# Mutating a minibinder against a helix-hairpin-helix protein

The binder covers a patch of glycine-containing loops flanked by helices bearing lysines and leucines. This surface belongs to the target, a helix-hairpin-helix domain-containing protein from Gammaproteobacteria. All structures and binding effects here are computed, not measured.

Target sequence: MTLSLGALAATVNINAADAETLSKELKGIGPVKAAAIVEYRKHHGAFSSPDQLTQVEGIGVKLLELNRARIVVREQE

Starting minibinder: MTLEELAIRELRREQRDEVAFAYEFFARDVRKAGGSRKKIRDARVNLEYNLKKSRYQYPQKIRQARAEFAELRRRFGLPR

Co-folded model of the target and the binder:
Amino acid sequence: MTLSLGALAATVNINAADAETLSKELKGIGPVKAAAIVEYRKHHGAFSSPDQLTQVEGIGVKLLELNRARIVVREQE
Amino acid sequence: MTLEELAIRELRREQRDEVAFAYEFFARDVRKAGGSRKKIRDARVNLEYNLKKSRYQYPQKIRQARAEFAELRRRFGLPR
């Protein structure tokens, strides 16, 4: 239900989510950019902050700011 | 205007914004591509995905909102 309080918890963990989930949940991020996020963390290790997304090719400050409120950075269990 | 109509109007506004953002980021990607055919193709793939996502998701969100308001009206006897 899009009007439930659960929408306040509608966030995506950029350390755990696969490319499909990233492209589904992040605005302006399609499959190429989502794959780039997954590749980045494979080679450089887990994100320690949302700001590190700007290190991913194709993701600049404006795209990060559009999505900041829905991004969480948690240790993958 | 009912609360339901306000919610649907807001969802339609959000859809328009998402479409505008998809084109804005496409234009940014193309400018950054420097003529690279691969980077322009990748930008198009992302644009088409984001437009398709918006076209699919928003009718679904609107149907869900209507269903929730209908349930609230039924449960609490509220006017439409």

Each round mutates the baseline, the best design so far. Residues belong to the binder unless marked as the target's.

## Round 1: F25Y+V45Y+K53H

Does F25Y+V45Y+K53H improve predicted recognition of the target?

Result: No, it is about the same. On helix 1, Tyr25 gains backbone hydrogen bonds to target Gly58 and Gly60. On helix 2, Tyr45 reaches target Pro31, but His53 loses the lysine's backbone bonds to target Ser23 and Leu26. Gains and losses may cancel, and the baseline stays.

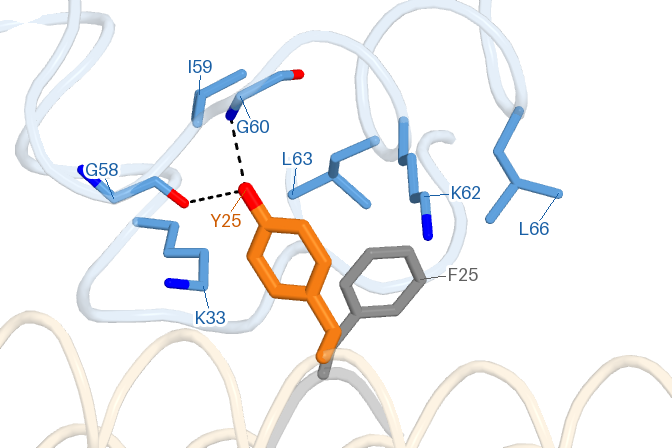
F25Y near target Gly58, Gly60 and Leu63, with the old side chain gray, the new one orange and target residues blue. Throughout, dashed lines are the polar contacts of just the one model drawn; the text counts only contacts that most of the models share.

## Round 2: I8V

Relative to the baseline, is I8V a tighter or looser binder?

Result: Neither; predicted affinity roughly matches. Both side chains at this helix 1 position lack steady target contact, and Ile8 stays.

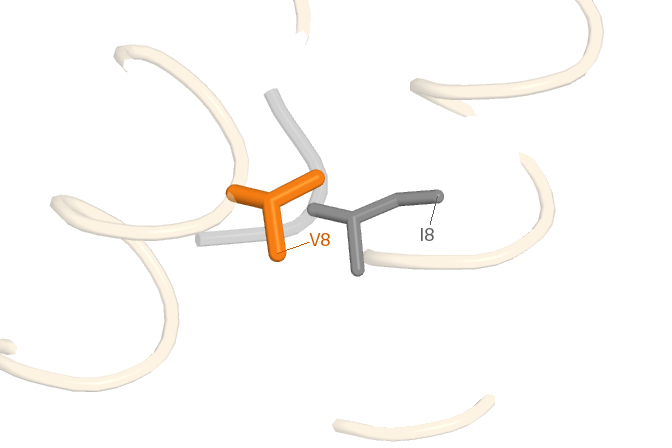
I8V, with no target residue near enough to draw.

## Round 3: E18D+F21D+K61R

Weaker or stronger: the binder with E18D+F21D+K61R?

Result: Stronger, by prediction, and all three carry forward. On helix 1, Asp18 keeps the salt bridge to target Lys27, and Glu14 adds another. Asp21 gives up most of the phenylalanine's packing on target Leu66, while position 61 still lacks steady contact. Extra negative charge plausibly suits this lysine-rich surface.

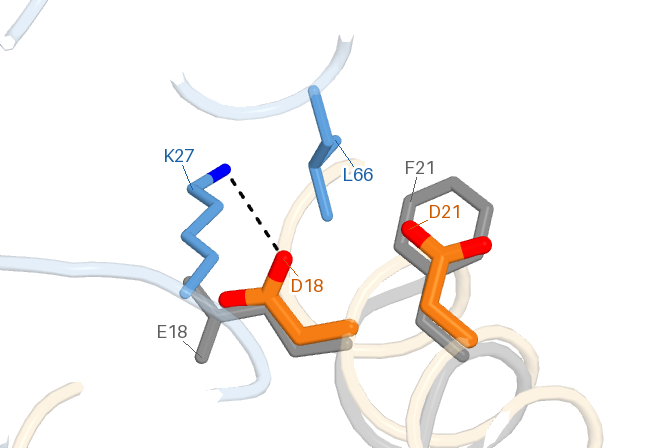
E18D and F21D with target Lys27 and Leu66.

## Round 4: D42L

Does D42L improve predicted recognition?

Result: No, it worsens, so Asp42 remains on helix 2. Both residues pack against target Val32, and the contacts do not explain the loss.

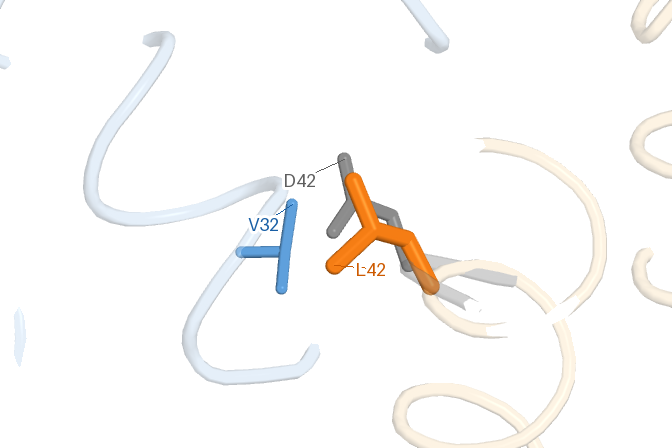
D42L beside target Val32.

## Round 5: N46V+Y49H+K53S

Is N46V+Y49H+K53S tighter or looser than the baseline?

Result: Far looser, as modelled, with no reliable bound arrangement. In the retained baseline, Asn46, Tyr49 and Lys53 all hydrogen-bond to the target stretch from Ser23 to Val32. Disturbing three anchors together probably undoes the fit.

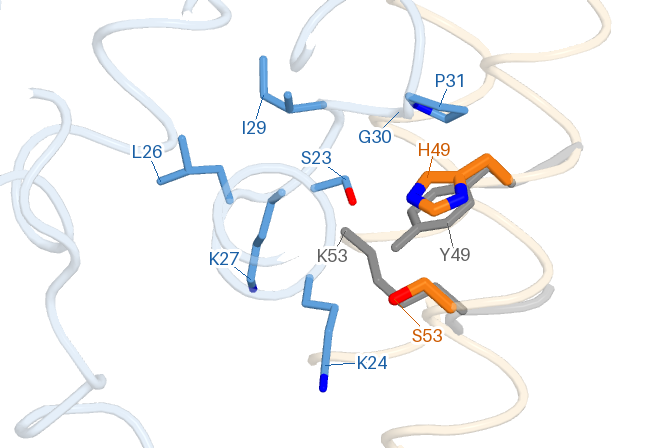
Y49H and K53S laid onto the earlier design's pose, near target Ser23, Leu26 and Pro31.

## Round 6: K39D+K53L+L72I

Weaker or stronger: the binder with K39D+K53L+L72I?

Result: Predicted weaker, and set aside. Asp39 loses the salt bridge to target Glu57. Leu53 still rests against target Lys24 but has no amine for backbone bonding. Either loss could matter; position 72 makes no steady contact.

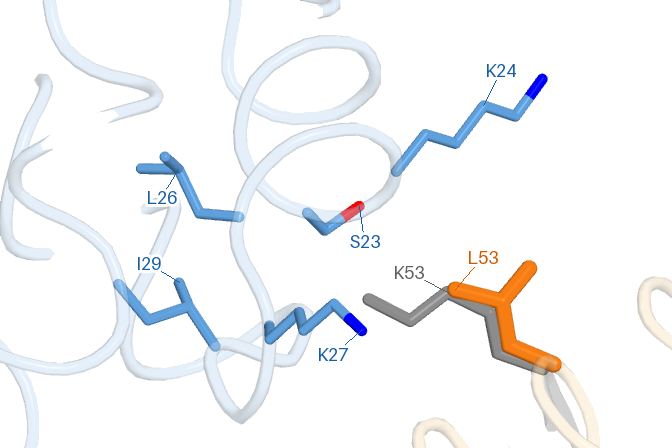
K53L near target Ser23, Lys24 and Leu26.

## Round 7: F25Y+R28W+K39R

Does F25Y+R28W+K39R improve predicted recognition?

Result: No, it worsens greatly, and the baseline holds. Tyr25 keeps the phenylalanine's packing, Trp28 trades a like-charge contact with target Lys62 for packing on target Gly58, and Arg39 only grazes target Glu57. Losing that salt bridge may contribute, but no mutation is isolated.

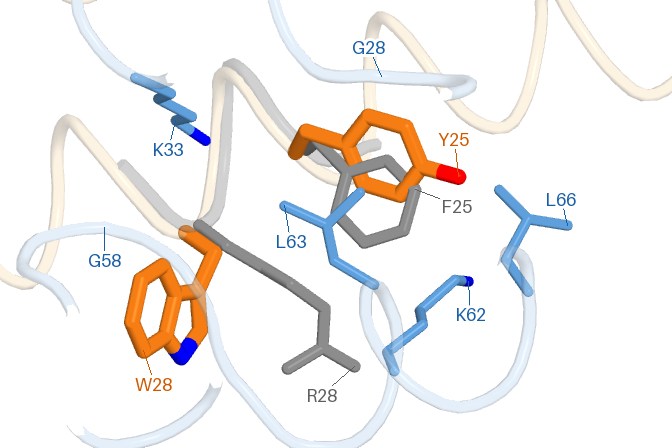
F25Y and R28W near target Gly58, Lys62 and Leu63.

## Round 8: F25I

Is F25I tighter or looser than the baseline?

Result: Predicted tighter, making it the new baseline. Ile25 nestles against target Gly28 and Leu63, releasing target Lys62 and Leu66. That lysine now pairs with Asp21 and no longer crowds Arg28, so better charge pairing may explain the gain.

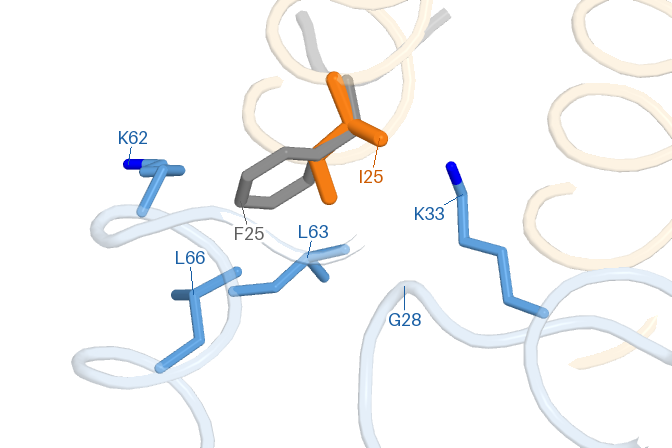
F25I among target Gly28, Lys62, Leu63 and Leu66.

## Round 9: N50R

Weaker or stronger: the binder with N50R?

Result: Far weaker in the prediction, which finds no dependable pose. Asn50, on helix 2, packs against target Gly28 and bonds to its backbone. A long, positive arginine probably fits this close approach poorly, so Asn50 stays.

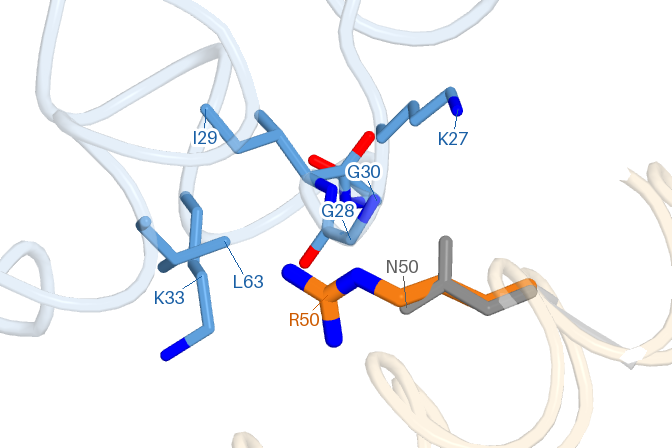
N50R laid onto the earlier design's pose, near target Lys27, Gly28 and Ile29.

## Round 10: N46D

Does N46D improve predicted recognition?

Result: Yes, and it carries forward. Backbone hydrogen bonds shift from target Gly28 and Gly30 to target Val32 and Lys33, and Val45 regains packing on target Val32. A carboxylate likely suits the exposed backbone NH groups where this target helix begins.

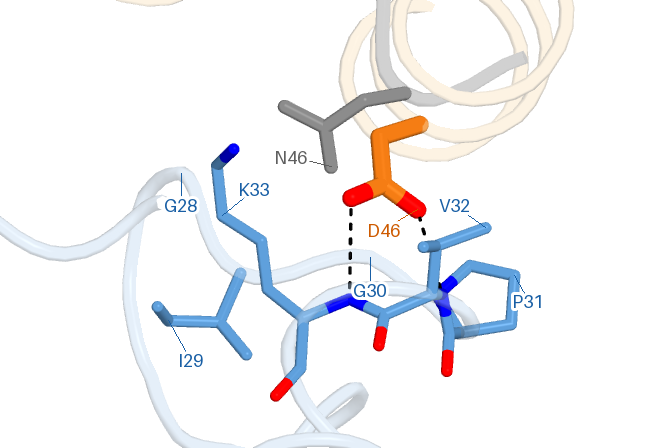
N46D beside target Gly30, Val32 and Lys33.

## Round 11: D42L

With Asp46 in place, is D42L tighter or looser than the baseline?

Result: Neither; predicted affinity is similar, so Asp42 stays. Packing on target Val32 persists, while Lys39 loses its bridge to target Glu57. The contrast with round 4 suggests that a mutation's cost depends on its background.

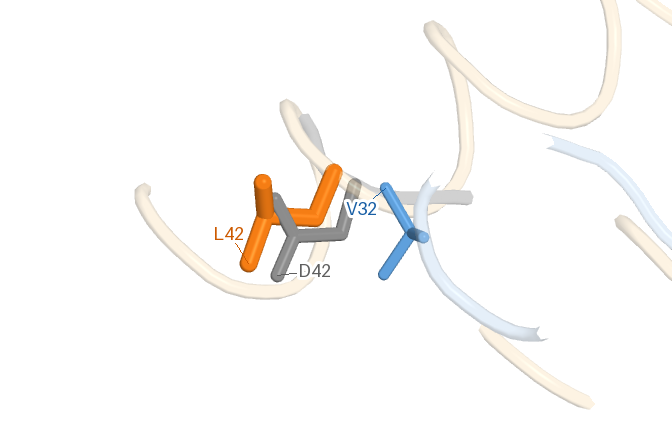
D42L with target Val32.

## Round 12: S54F

Weaker or stronger: the binder with S54F?

Result: Neither, by prediction, and the baseline stands. Ser54, on helix 2, has no steady contact, and the phenyl ring merely brushes target Gly28.

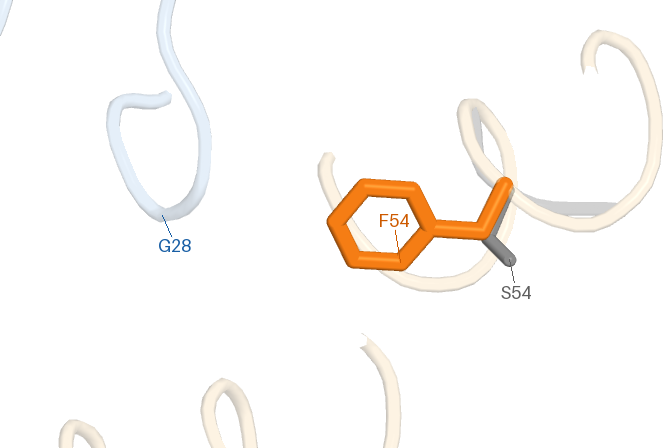
S54F near target Gly28.

## Round 13: D21E+D29F+V45A

Does D21E+D29F+V45A improve predicted recognition?

Result: No, it falls sharply, and the trio is dropped. Positions 21 and 29 lose their bridges to target Lys62 and Lys33, and Ala45 no longer reaches target Val32. Asp46 picks up target Lys33 and Phe29 meets target Gly58, apparently too little to compensate.

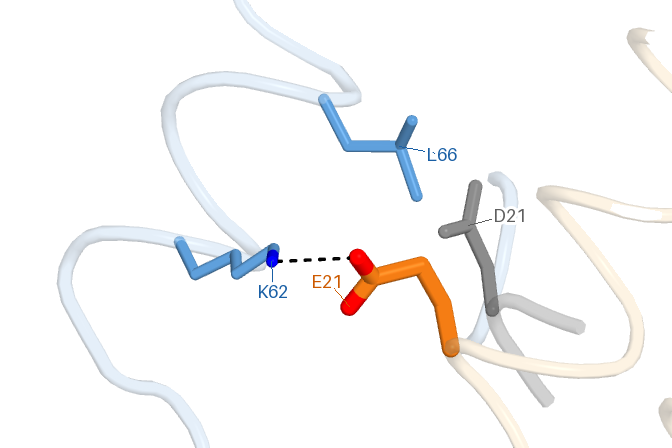
D21E near target Lys62 and Leu66.

## Round 14: R28W+D46F+Y49T

Is R28W+D46F+Y49T tighter or looser than the baseline?

Result: Predicted far looser, without a credible pose, and discarded. Arg28 has little contact to lose. Phenylalanine cannot make Asp46's backbone bonds, however, and threonine is probably too short to replace Tyr49 against target Ser23, Gly30 and Pro31.

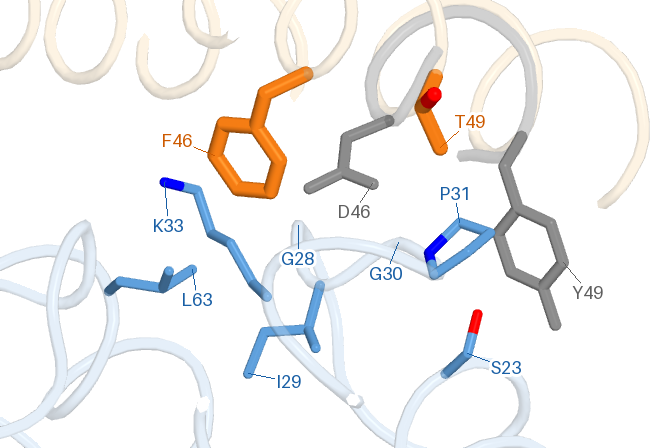
D46F and Y49T near target Ser23, Gly30, Pro31 and Lys33.

## Round 15: D17E+I25F+S54Y

Weaker or stronger: the binder with D17E+I25F+S54Y?

Result: Predicted stronger, and all three are kept. Position 17 still lacks steady contact. Phe25 extends isoleucine's packing on target Leu63 to target Gly28, Lys62 and Leu66. Tyr54 bonds to the backbone of target Gly28, while Lys53 and Gln57 gain backbone bonds too. Credit cannot be divided, and given round 8, the better residue at 25 may depend on context.

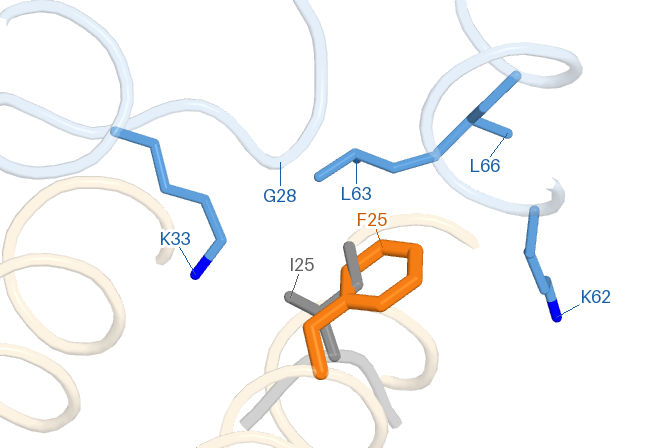
I25F among target Gly28, Lys62, Leu63 and Leu66.

## Round 16: D18E

Does D18E improve predicted recognition?

Result: No, it worsens, so Asp18 stays. Glu18 still bridges to target Lys27, but Glu14 loses its own bridge. The shorter aspartate may let both acids share that lysine.

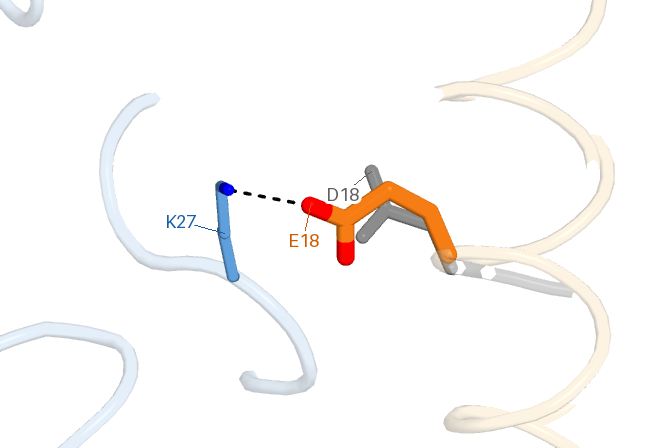
D18E beside target Lys27.

## Round 17: D29W+D46I+Q57W

Is D29W+D46I+Q57W tighter or looser than the baseline?

Result: Far looser by prediction, with no trustworthy pose, so the baseline remains. The mutations remove both acids paired with target Lys33, plus the glutamine bonded to the backbone of target Lys24. Hydrophobic bulk seems a poor substitute for these polar links.

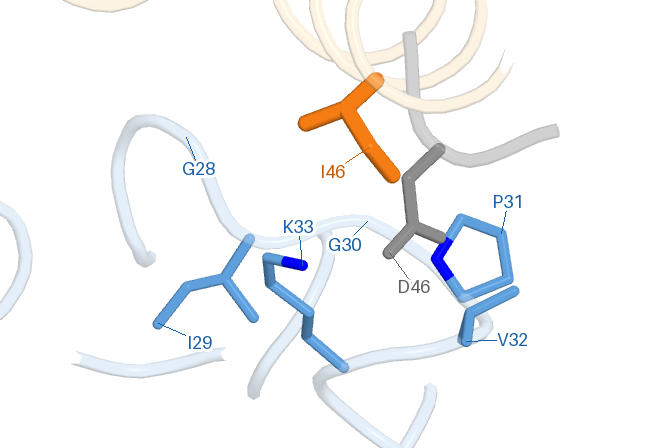
D46I near target Gly30, Val32 and Lys33.

## Round 18: F25S+D42I+N50H

Weaker or stronger: the binder with F25S+D42I+N50H?

Result: Predicted far weaker, with no convincing pose, and not kept. Serine removes the ring lying on the target's leucines, isoleucine replaces an acid beside target Val32, and histidine may crowd target Gly28. Their separate effects are unknown.

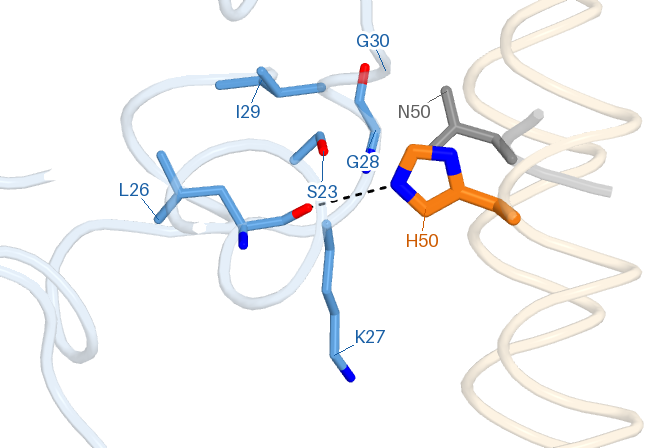
N50H near target Lys27, Gly28 and Ile29.

## Round 19: D18E+D29E+Y54F

Does D18E+D29E+Y54F improve predicted recognition?

Result: No, it worsens greatly, leaving the baseline in place. Both glutamates keep their salt bridges, but Phe54 lacks the hydroxyl that bonds to target Gly28. Asn50 also loses its bond there, and Asp21 its bridge to target Lys62. D18E alone costs less, suggesting that the other mutations add to the damage.

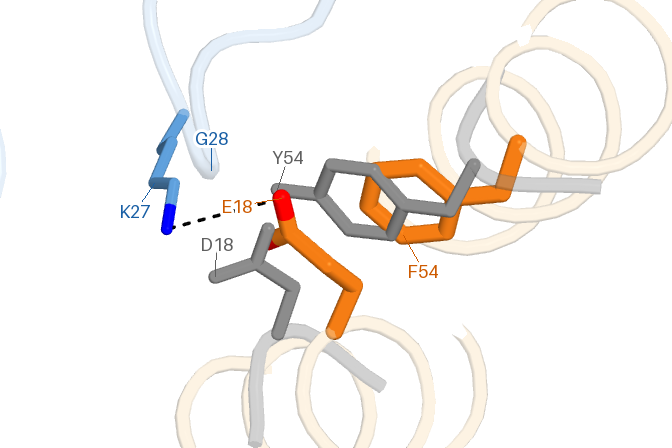
D18E and Y54F with target Lys27 and Gly28.

## The final design

The best design comes from round 15 and is predicted to bind far better than the start, with a confidently modelled interface. It carries D17E+E18D+F21D+N46D+S54Y+K61R, with position 25 back to phenylalanine.

Final sequence: MTLEELAIRELRREQREDVADAYEFFARDVRKAGGSRKKIRDARVDLEYNLKKYRYQYPQRIRQARAEFAELRRRFGLPR

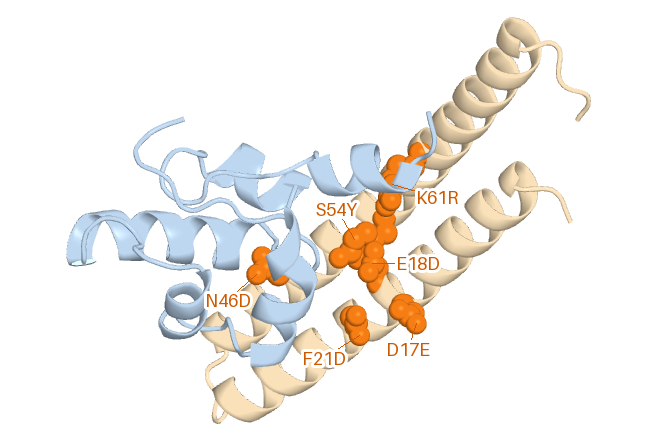
The final complex, with the target pale blue, the binder pale orange and side chains that differ from the start as orange spheres.

## What this target wants

The predictions favor acids facing the target's lysines: Glu14 and Asp18 at target Lys27, Asp21 and Glu24 at target Lys62, and Asp29 and Asp46 at target Lys33. Length matters at 18, where aspartate beats glutamate. Lys39 supplies the opposite charge for target Glu57.

Along helix 2, they favor hydrogen-bonding side chains. Asp46, Asn50, Lys53, Tyr54 and Gln57 engage the target's backbone, and Tyr49 bonds to target Ser23. Single mutations give the clearest support to the short, polar residues at 46 and 50. Hydrophobic packing comes from phenylalanine or isoleucine at 25, against target Leu63, and from Val45 against target Val32.

The predictions argue against arginine at 50 and show no benefit from leucine at 42. Combinations that put hydrophobic residues at 29 or 46, or shrink Tyr49, fare very poorly, though that evidence cannot single out one mutation.